# Shaping a minibinder for a Photobacterium dehydratase

The starting design is a 66-residue minibinder that rests its first helix against a target helix and pairs its second strand with the edge of the target's sheet. The target is a putative pterin-4-alpha-carbinolamine dehydratase from Photobacterium.

Target sequence: MTSLDKLKCEACHSGSPKLSDDVLAEYMEALPEWQVINPNGVNRITRTFKFSNYKQAWEFSNKVSQLAEEEFHHPTLVLEWGKVTVTWWTHDIKGIHLNDVICAKNTEKLFLS

Starting binder: QTLYAKTMPEAVRKAYEYVQKHYPDDAKNYRAEIYYYGADEEAEAAAGDENGDFRFRIIIAPNPPQ

Predicted starting complex, target first:
């Protein structure tokens, strides 16, 4: 299985494939801080990032928003004092595409940098 | 409170500015939820987005009780 670090997001549309459960599980091994959730029957991957204050949380949210525009793929964000929750999923397929896993990896790179 | 934006950086900026302006001493008790709603026609209609220009909904709400 190709390393997430070497993959790039691709254009996605309603016919694009969801990741199978087995393939998703393998990619999630590379994302141990992320969690799969299934609100309303739609798989999503989510992580809460913690900070010391509102400004730091906002600064991270801004970096994620810029990543989303660069990749033309957008997460759900919850911005709180000292916390940002980032949830990746693909609206057009109502589930998880490879792009979501790639963007999750790119998101955590923003946190580590 | 519900806000709308055309881009995600704009959505993040609006969320931060709203909390700072309206709750400068109380920011710890508020959260901003930012949703991409894409081609969700019900959300577009609720936003008054007749041309489909808005893609983001921002909900400013008090944190849930403990």
């Amino acid at each position: 299985m190709t390393s997430l670090d070497k993959l790039k997001c691709e254009a996605c549309h309603s016919g694009s494939p969801k990741l199978s459960d087995d393939v998703l599980a393998e990619y999630m091994e590379a994302l141990p801080e992320w969690q799969v959730i299934n609100p309303n029957g739609v798989n999503r991957i989510t992580r809460t990032f913690k900070f010391s204050n509102y400004k730091q949380a906002w600064e991270f949210s801004n970096k994620v928003s810029q990543l989303a525009e660069e990749e033309f793929h957008h997460p759900t964000l919850v911005l709180e004092w000292g916390k940002v929750t980032v949830t990746w999923w693909t609206h057009d397929i109502k589930g998880i595409h490879l792009n979501d896993v790639i963007c999750a990896k790119n998101t955590e790179k923003l946190f580590l940098s | 409170q519900t806000l709308y934006a055309k881009t995600m950086p704009e959505a993040v900026r609006k969320a931060y500015e709203y909390v700072q302006k309206h709750y400068p001493d109380d920011a710890k008790n508020y959260r901003a939820e930012i949703y991409y709603y894409g081609a969700d026609e019900e959300a577009e209609a609720a936003a008054g987005d007749e041309n489909g220009d808005f893609r983001f909904r921002i909900i400013i709400a008090p944190n849930p009780p403990q």

All structures and binding effects here, however believable, are computed rather than measured. Each trial mutates the template, meaning the best design so far, and is compared with it.

## Along the first helix

Q: Before we order M to F at position 8, does it hurt binding?

A: No, it is predicted to be neutral. Like methionine, the ring lies against target S65, H74, P75 and L77. It also reaches A68 and E69, without evident benefit, so M8 stays.

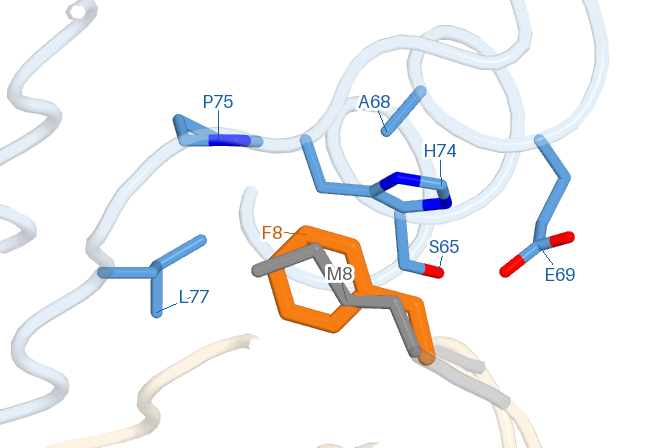
M to F at position 8 near target S65, H74 and L77, with the old side chain gray, the new one orange and target residues blue. Only one of the repeated predictions is pictured each time, with dashes for its possible hydrogen bonds; the text goes by what most predictions agree on, which may be fewer bonds.

Q: Could you check whether V to T at position 19 makes a better binder?

A: No, the two are predicted to be on par. Both similarly shaped side chains touch target Y54, suggesting that this contact tolerates a hydroxyl. V19 stays.

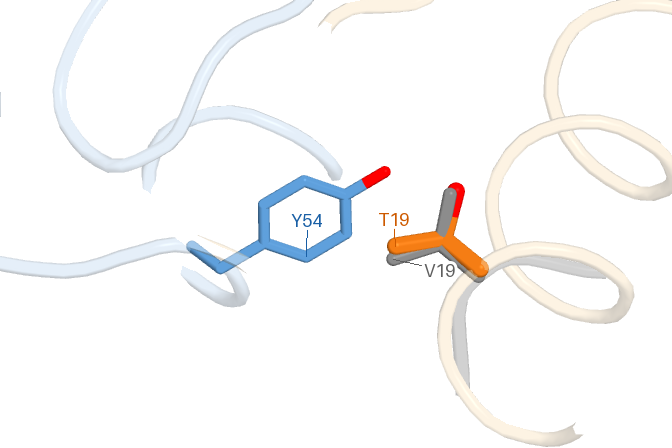
V to T at position 19 beside target Y54.

Q: Does binding improve with V to I at position 19, Q to N at position 20 and E to G at position 42?

A: No, it is modelled as about the same, and none is kept. Binder position 19 still meets target Y54, position 20 still only grazes it, and position 42 stays off the interface. Binder A27 also gains contact with Y54.

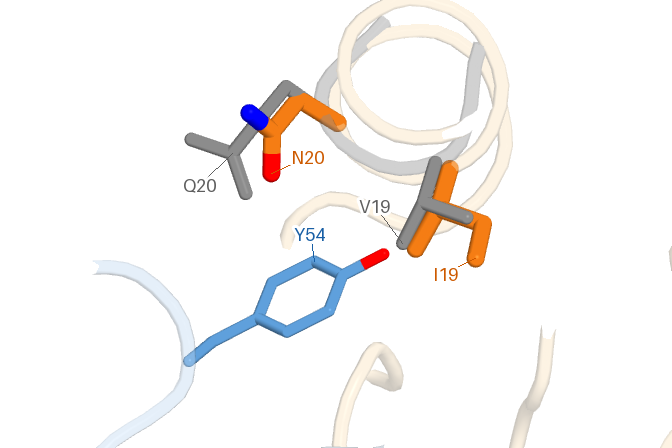
V to I at position 19 and Q to N at position 20 beside target Y54.

Q: Which binds more strongly, the template or a variant with V to S at position 12, Q to L at position 20 and A to Q at position 39?

A: The variant is predicted to be stronger and becomes the template. Binder S12 trades valine's contacts with target S61 and N62 for hydrogen bonds to W58 and S61. L20 settles against target Y54. In a binder loop, Q39 reaches where alanine did not, touching target W89 and hydrogen-bonding to T76 and the H74 backbone. Binder Y36 loses its hydrogen bond to target H91. This trial alone cannot apportion the credit.

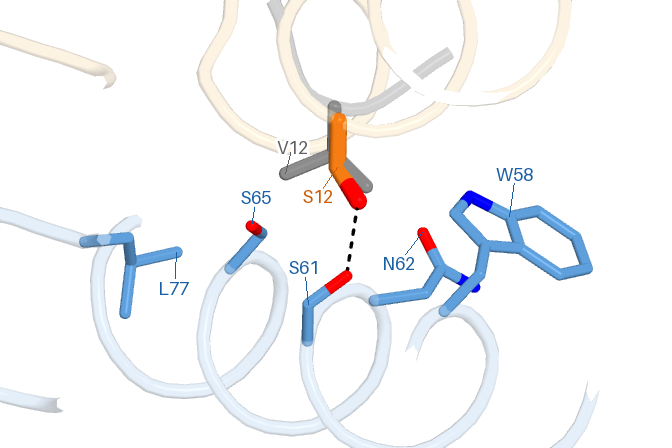
V to S at position 12 near target W58, S61 and N62.

Q: How does the binder fare with Y to V at position 16, K to D at position 28 and N to R at position 63?

A: It fares worse in the prediction. Binder Y16 spans target Y54, K55 and W58, whereas valine reaches only W58. D28 keeps lysine's contact with target W81, while R63 brings positive charge near target K83. Lost packing and repulsion are both plausible causes, and all three mutations are dropped.

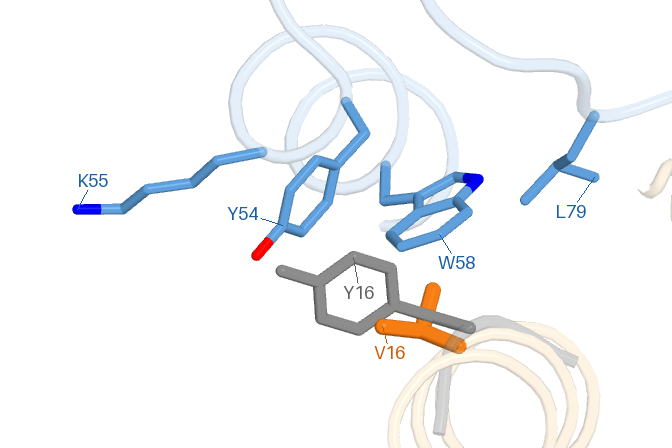
Y to V at position 16 near target Y54, K55 and W58.

## The loops and the helix face

Q: Before we order F to R at position 54, does it hurt binding?

A: No, it is predicted to help, and R54 joins the template. Neither side chain at this binder loop position holds a lasting contact with the target, so the contacts do not explain the gain.

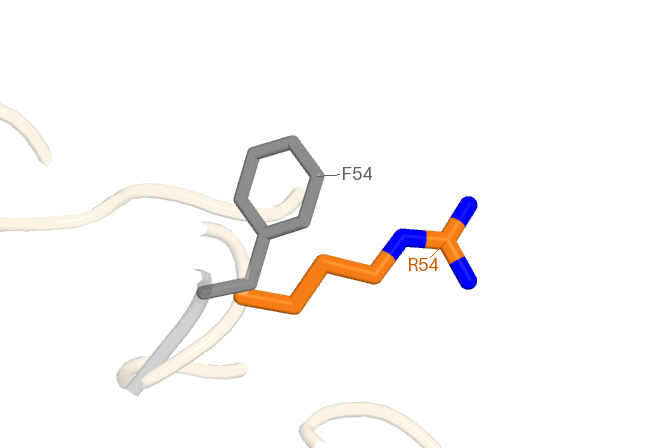
F to R at position 54, with no target residue close enough to draw.

Q: Could you check whether P to Y at position 9 makes a better binder?

A: No, they are on par in the model, so P9 stays. Tyrosine keeps contact with target S65 and Q66 and hydrogen-bonds to the Q66 backbone, but gives up E69. Binder M8 loses target E69 and H74, while binder I34 gains L77. The changes may cancel.

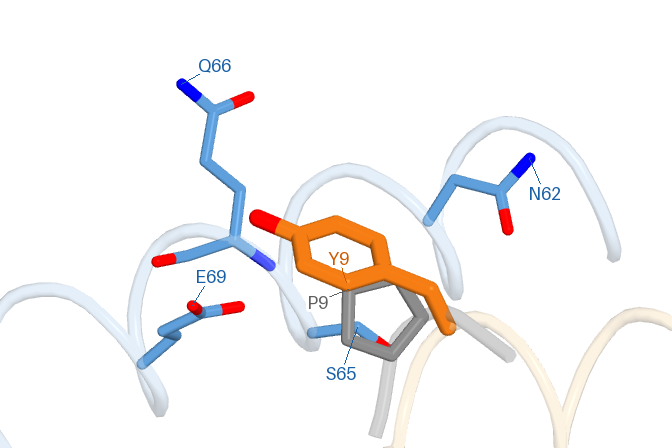
P to Y at position 9 near target S65, Q66 and E69.

Q: Does binding improve with Q to D at position 39?

A: No, predicted binding is worse, and Q39 stays. Aspartate still touches target W89 but loses the hydrogen bonds to T76 and the backbone of H74 and P75. It is shorter and cannot donate to backbone carbonyls, which probably explains the loss.

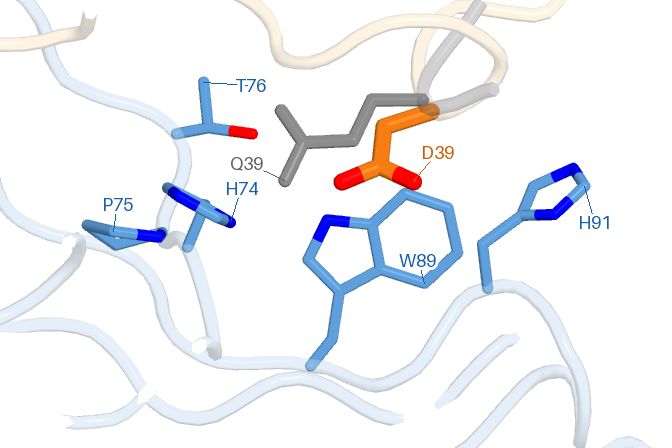
Q to D at position 39 near target H74, P75, T76 and W89.

Q: Which binds more strongly, the template or a variant with S to V at position 12?

A: The template is predicted to be stronger and stands. Restoring valine replaces the hydrogen bonds to target W58 and S61 with simple contacts to S61 and N62, and binder P9 loses target Q66. This isolates serine's contribution and suggests that the site prefers a small hydrogen-bonding residue.

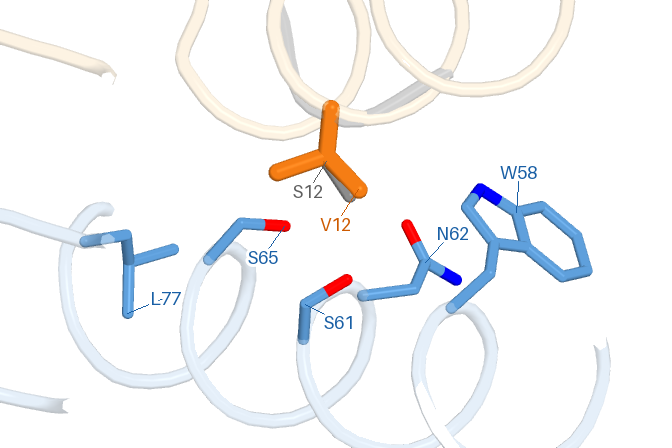
S to V at position 12 near target W58, S61 and N62.

Q: How does the binder fare with M to W at position 8, V to F at position 19 and G to T at position 38?

A: It fares far worse in the prediction, and none is kept. Binder W8 loses methionine's backbone hydrogen bonds to target S65 and E69, and neighbors P9 and Y16 shed contacts too. F19 still meets target Y54, and T38 leans on H91, which glycine only brushed. Extra bulk may unseat the helix, but no single mutation can be blamed.

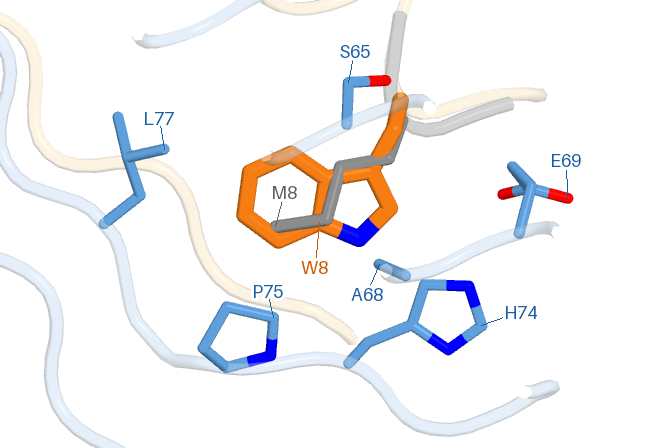
M to W at position 8 near target S65, E69, H74 and L77.

## The paired strand and the surrounding helices

Q: Before we order Y to F at position 30, Y to W at position 35 and E to L at position 44, do they hurt binding?

A: Yes, binding is predicted to suffer, so they are dropped. On the binder's strand, position 30 still skims target L79, E80 and W81, and position 35 still touches T76. Position 44, in the second helix, stays off the interface. However, binder Q39 loses its links to target H74, T76 and W89, suggesting an indirect effect.

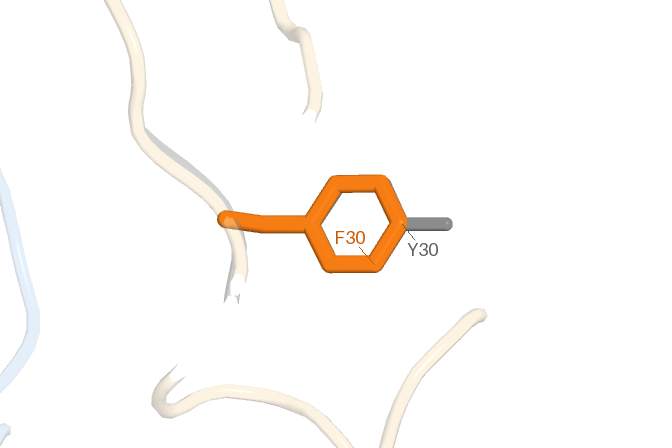
Y to F at position 30, with no target residue close enough to draw.

Q: Could you check whether S to K at position 12, E to Q at position 33 and Y to F at position 36 make a better binder?

A: No, it is predicted to be far poorer and is set aside. In the template, these positions meet target W58 and S61, V78, and H74, respectively. The variant cannot be placed reliably, so its contacts are unknown. A long lysine may not fit serine's site, but that is conjecture.

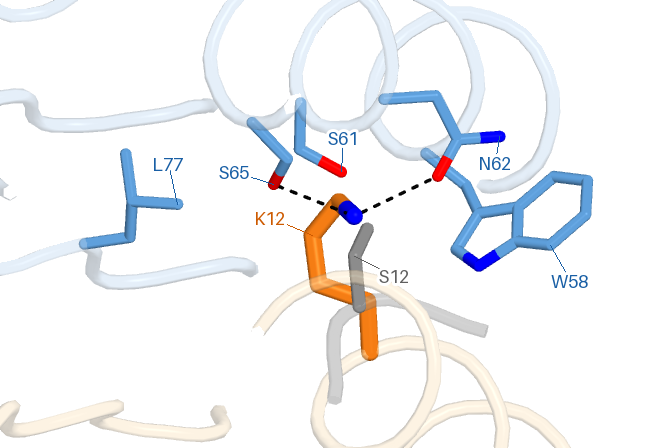
S to K at position 12 near target W58, S61 and N62.

Q: Does binding improve with P to K at position 9, R to P at position 13 and L to N at position 20?

A: No, modelled binding is far worse, and the template stands. Binder K9 loses target S65, and N20 only grazes Y54, where leucine rested. P13 touches target W58 more than arginine did, but proline within a helix removes a backbone hydrogen bond and may distort it. These effects cannot be separated here.

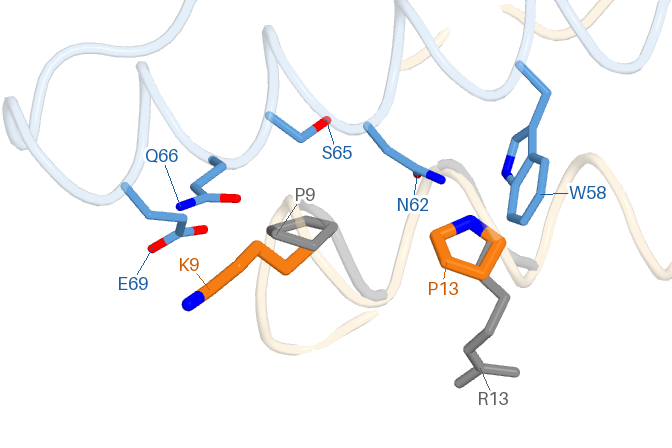
P to K at position 9 and R to P at position 13 near target W58, S65, Q66 and E69.

Q: Which binds more strongly, the template or a variant with Q to I at position 39?

A: The template is expected to be stronger and stays. Isoleucine has no polar group to replace glutamine's hydrogen bonds and makes no lasting target contact. Binder M8 also loses its packing against target E69, and binder Y36 loses H74. As with aspartate, the missing amide seems to matter.

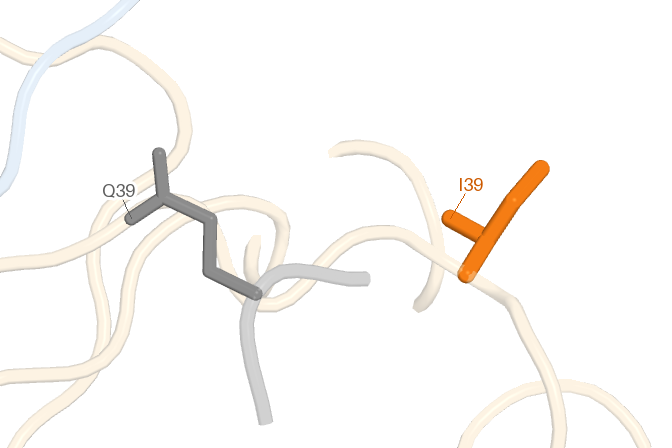
Q to I at position 39, with the old binder laid onto the new pose and no target residue close enough to draw.

Q: How does the binder fare with M to F at position 8, S to I at position 12 and K to E at position 28?

A: It fares worse in the prediction and is not kept. Binder F8 adds target A68 but loses the backbone hydrogen bond to S65, while E28 keeps the W81 contact. I12 touches target S61 and L77 without serine's hydrogen bonds. Since F8 was neutral on an earlier template and V12 hurt, I12 is a likely contributor.

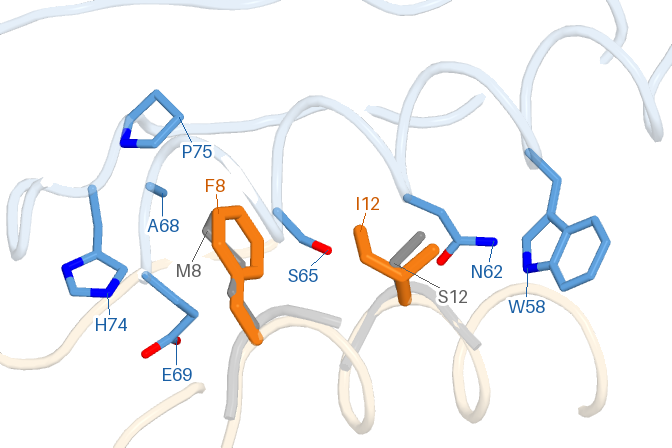
M to F at position 8 and S to I at position 12 near target W58, S65, A68 and H74.

Q: Before we order E to Q at position 44, does it hurt binding?

A: Yes, predicted binding suffers, so E44 stays. Neither residue holds on to the target, yet binder Q39 again loses target H74, T76 and W89. Both leucine and glutamine remove a negative charge here, so glutamate may help position the Q39 loop.

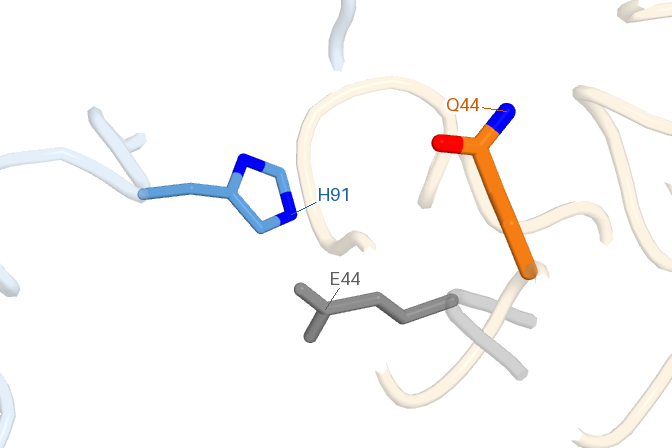
E to Q at position 44, with target H91 drawn.

## What this target wants

The best design carries V to S at position 12, Q to L at position 20, A to Q at position 39 and F to R at position 54. It is predicted to bind far better than the start, through a confidently modelled interface that includes a salt bridge from binder R55 to target E69.

Final binder: QTLYAKTMPEASRKAYEYVLKHYPDDAKNYRAEIYYYGQDEEAEAAAGDENGDRRFRIIIAPNPPQ

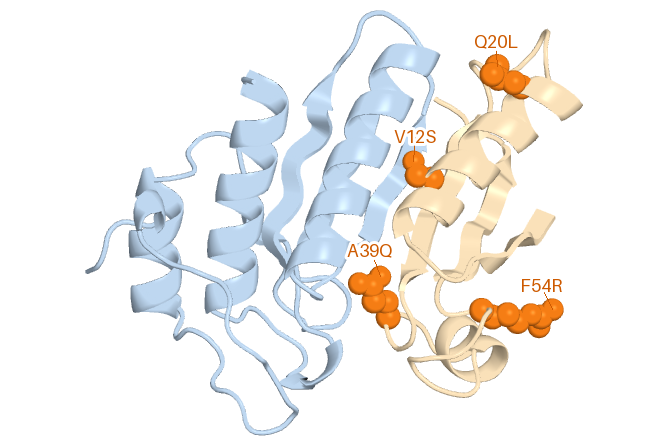
The final complex, with the target pale blue, the binder pale orange and the side chains that differ from the start as orange spheres.

The predictions favor two polar anchors on the binder: a small hydroxyl at position 12 for target W58 and S61, and a long amide at position 39 for target H74, P75 and T76. Around them, the favored design keeps hydrophobic M8 against target L77, aromatic Y16 against W58 and nonpolar L20 against Y54, though the last two are tested only alongside other mutations. Binder A32 and I34 pair through their backbones with target L79 and L77.

Away from the contacts, the predictions favor R54 and E44 on the binder, while positions 9 and 19 tolerate some change. They argue against larger, hydrophobic residues at position 12, against aspartate or isoleucine at position 39 and, less certainly, against crowding the first helix with bulky rings or interrupting it with proline at position 13.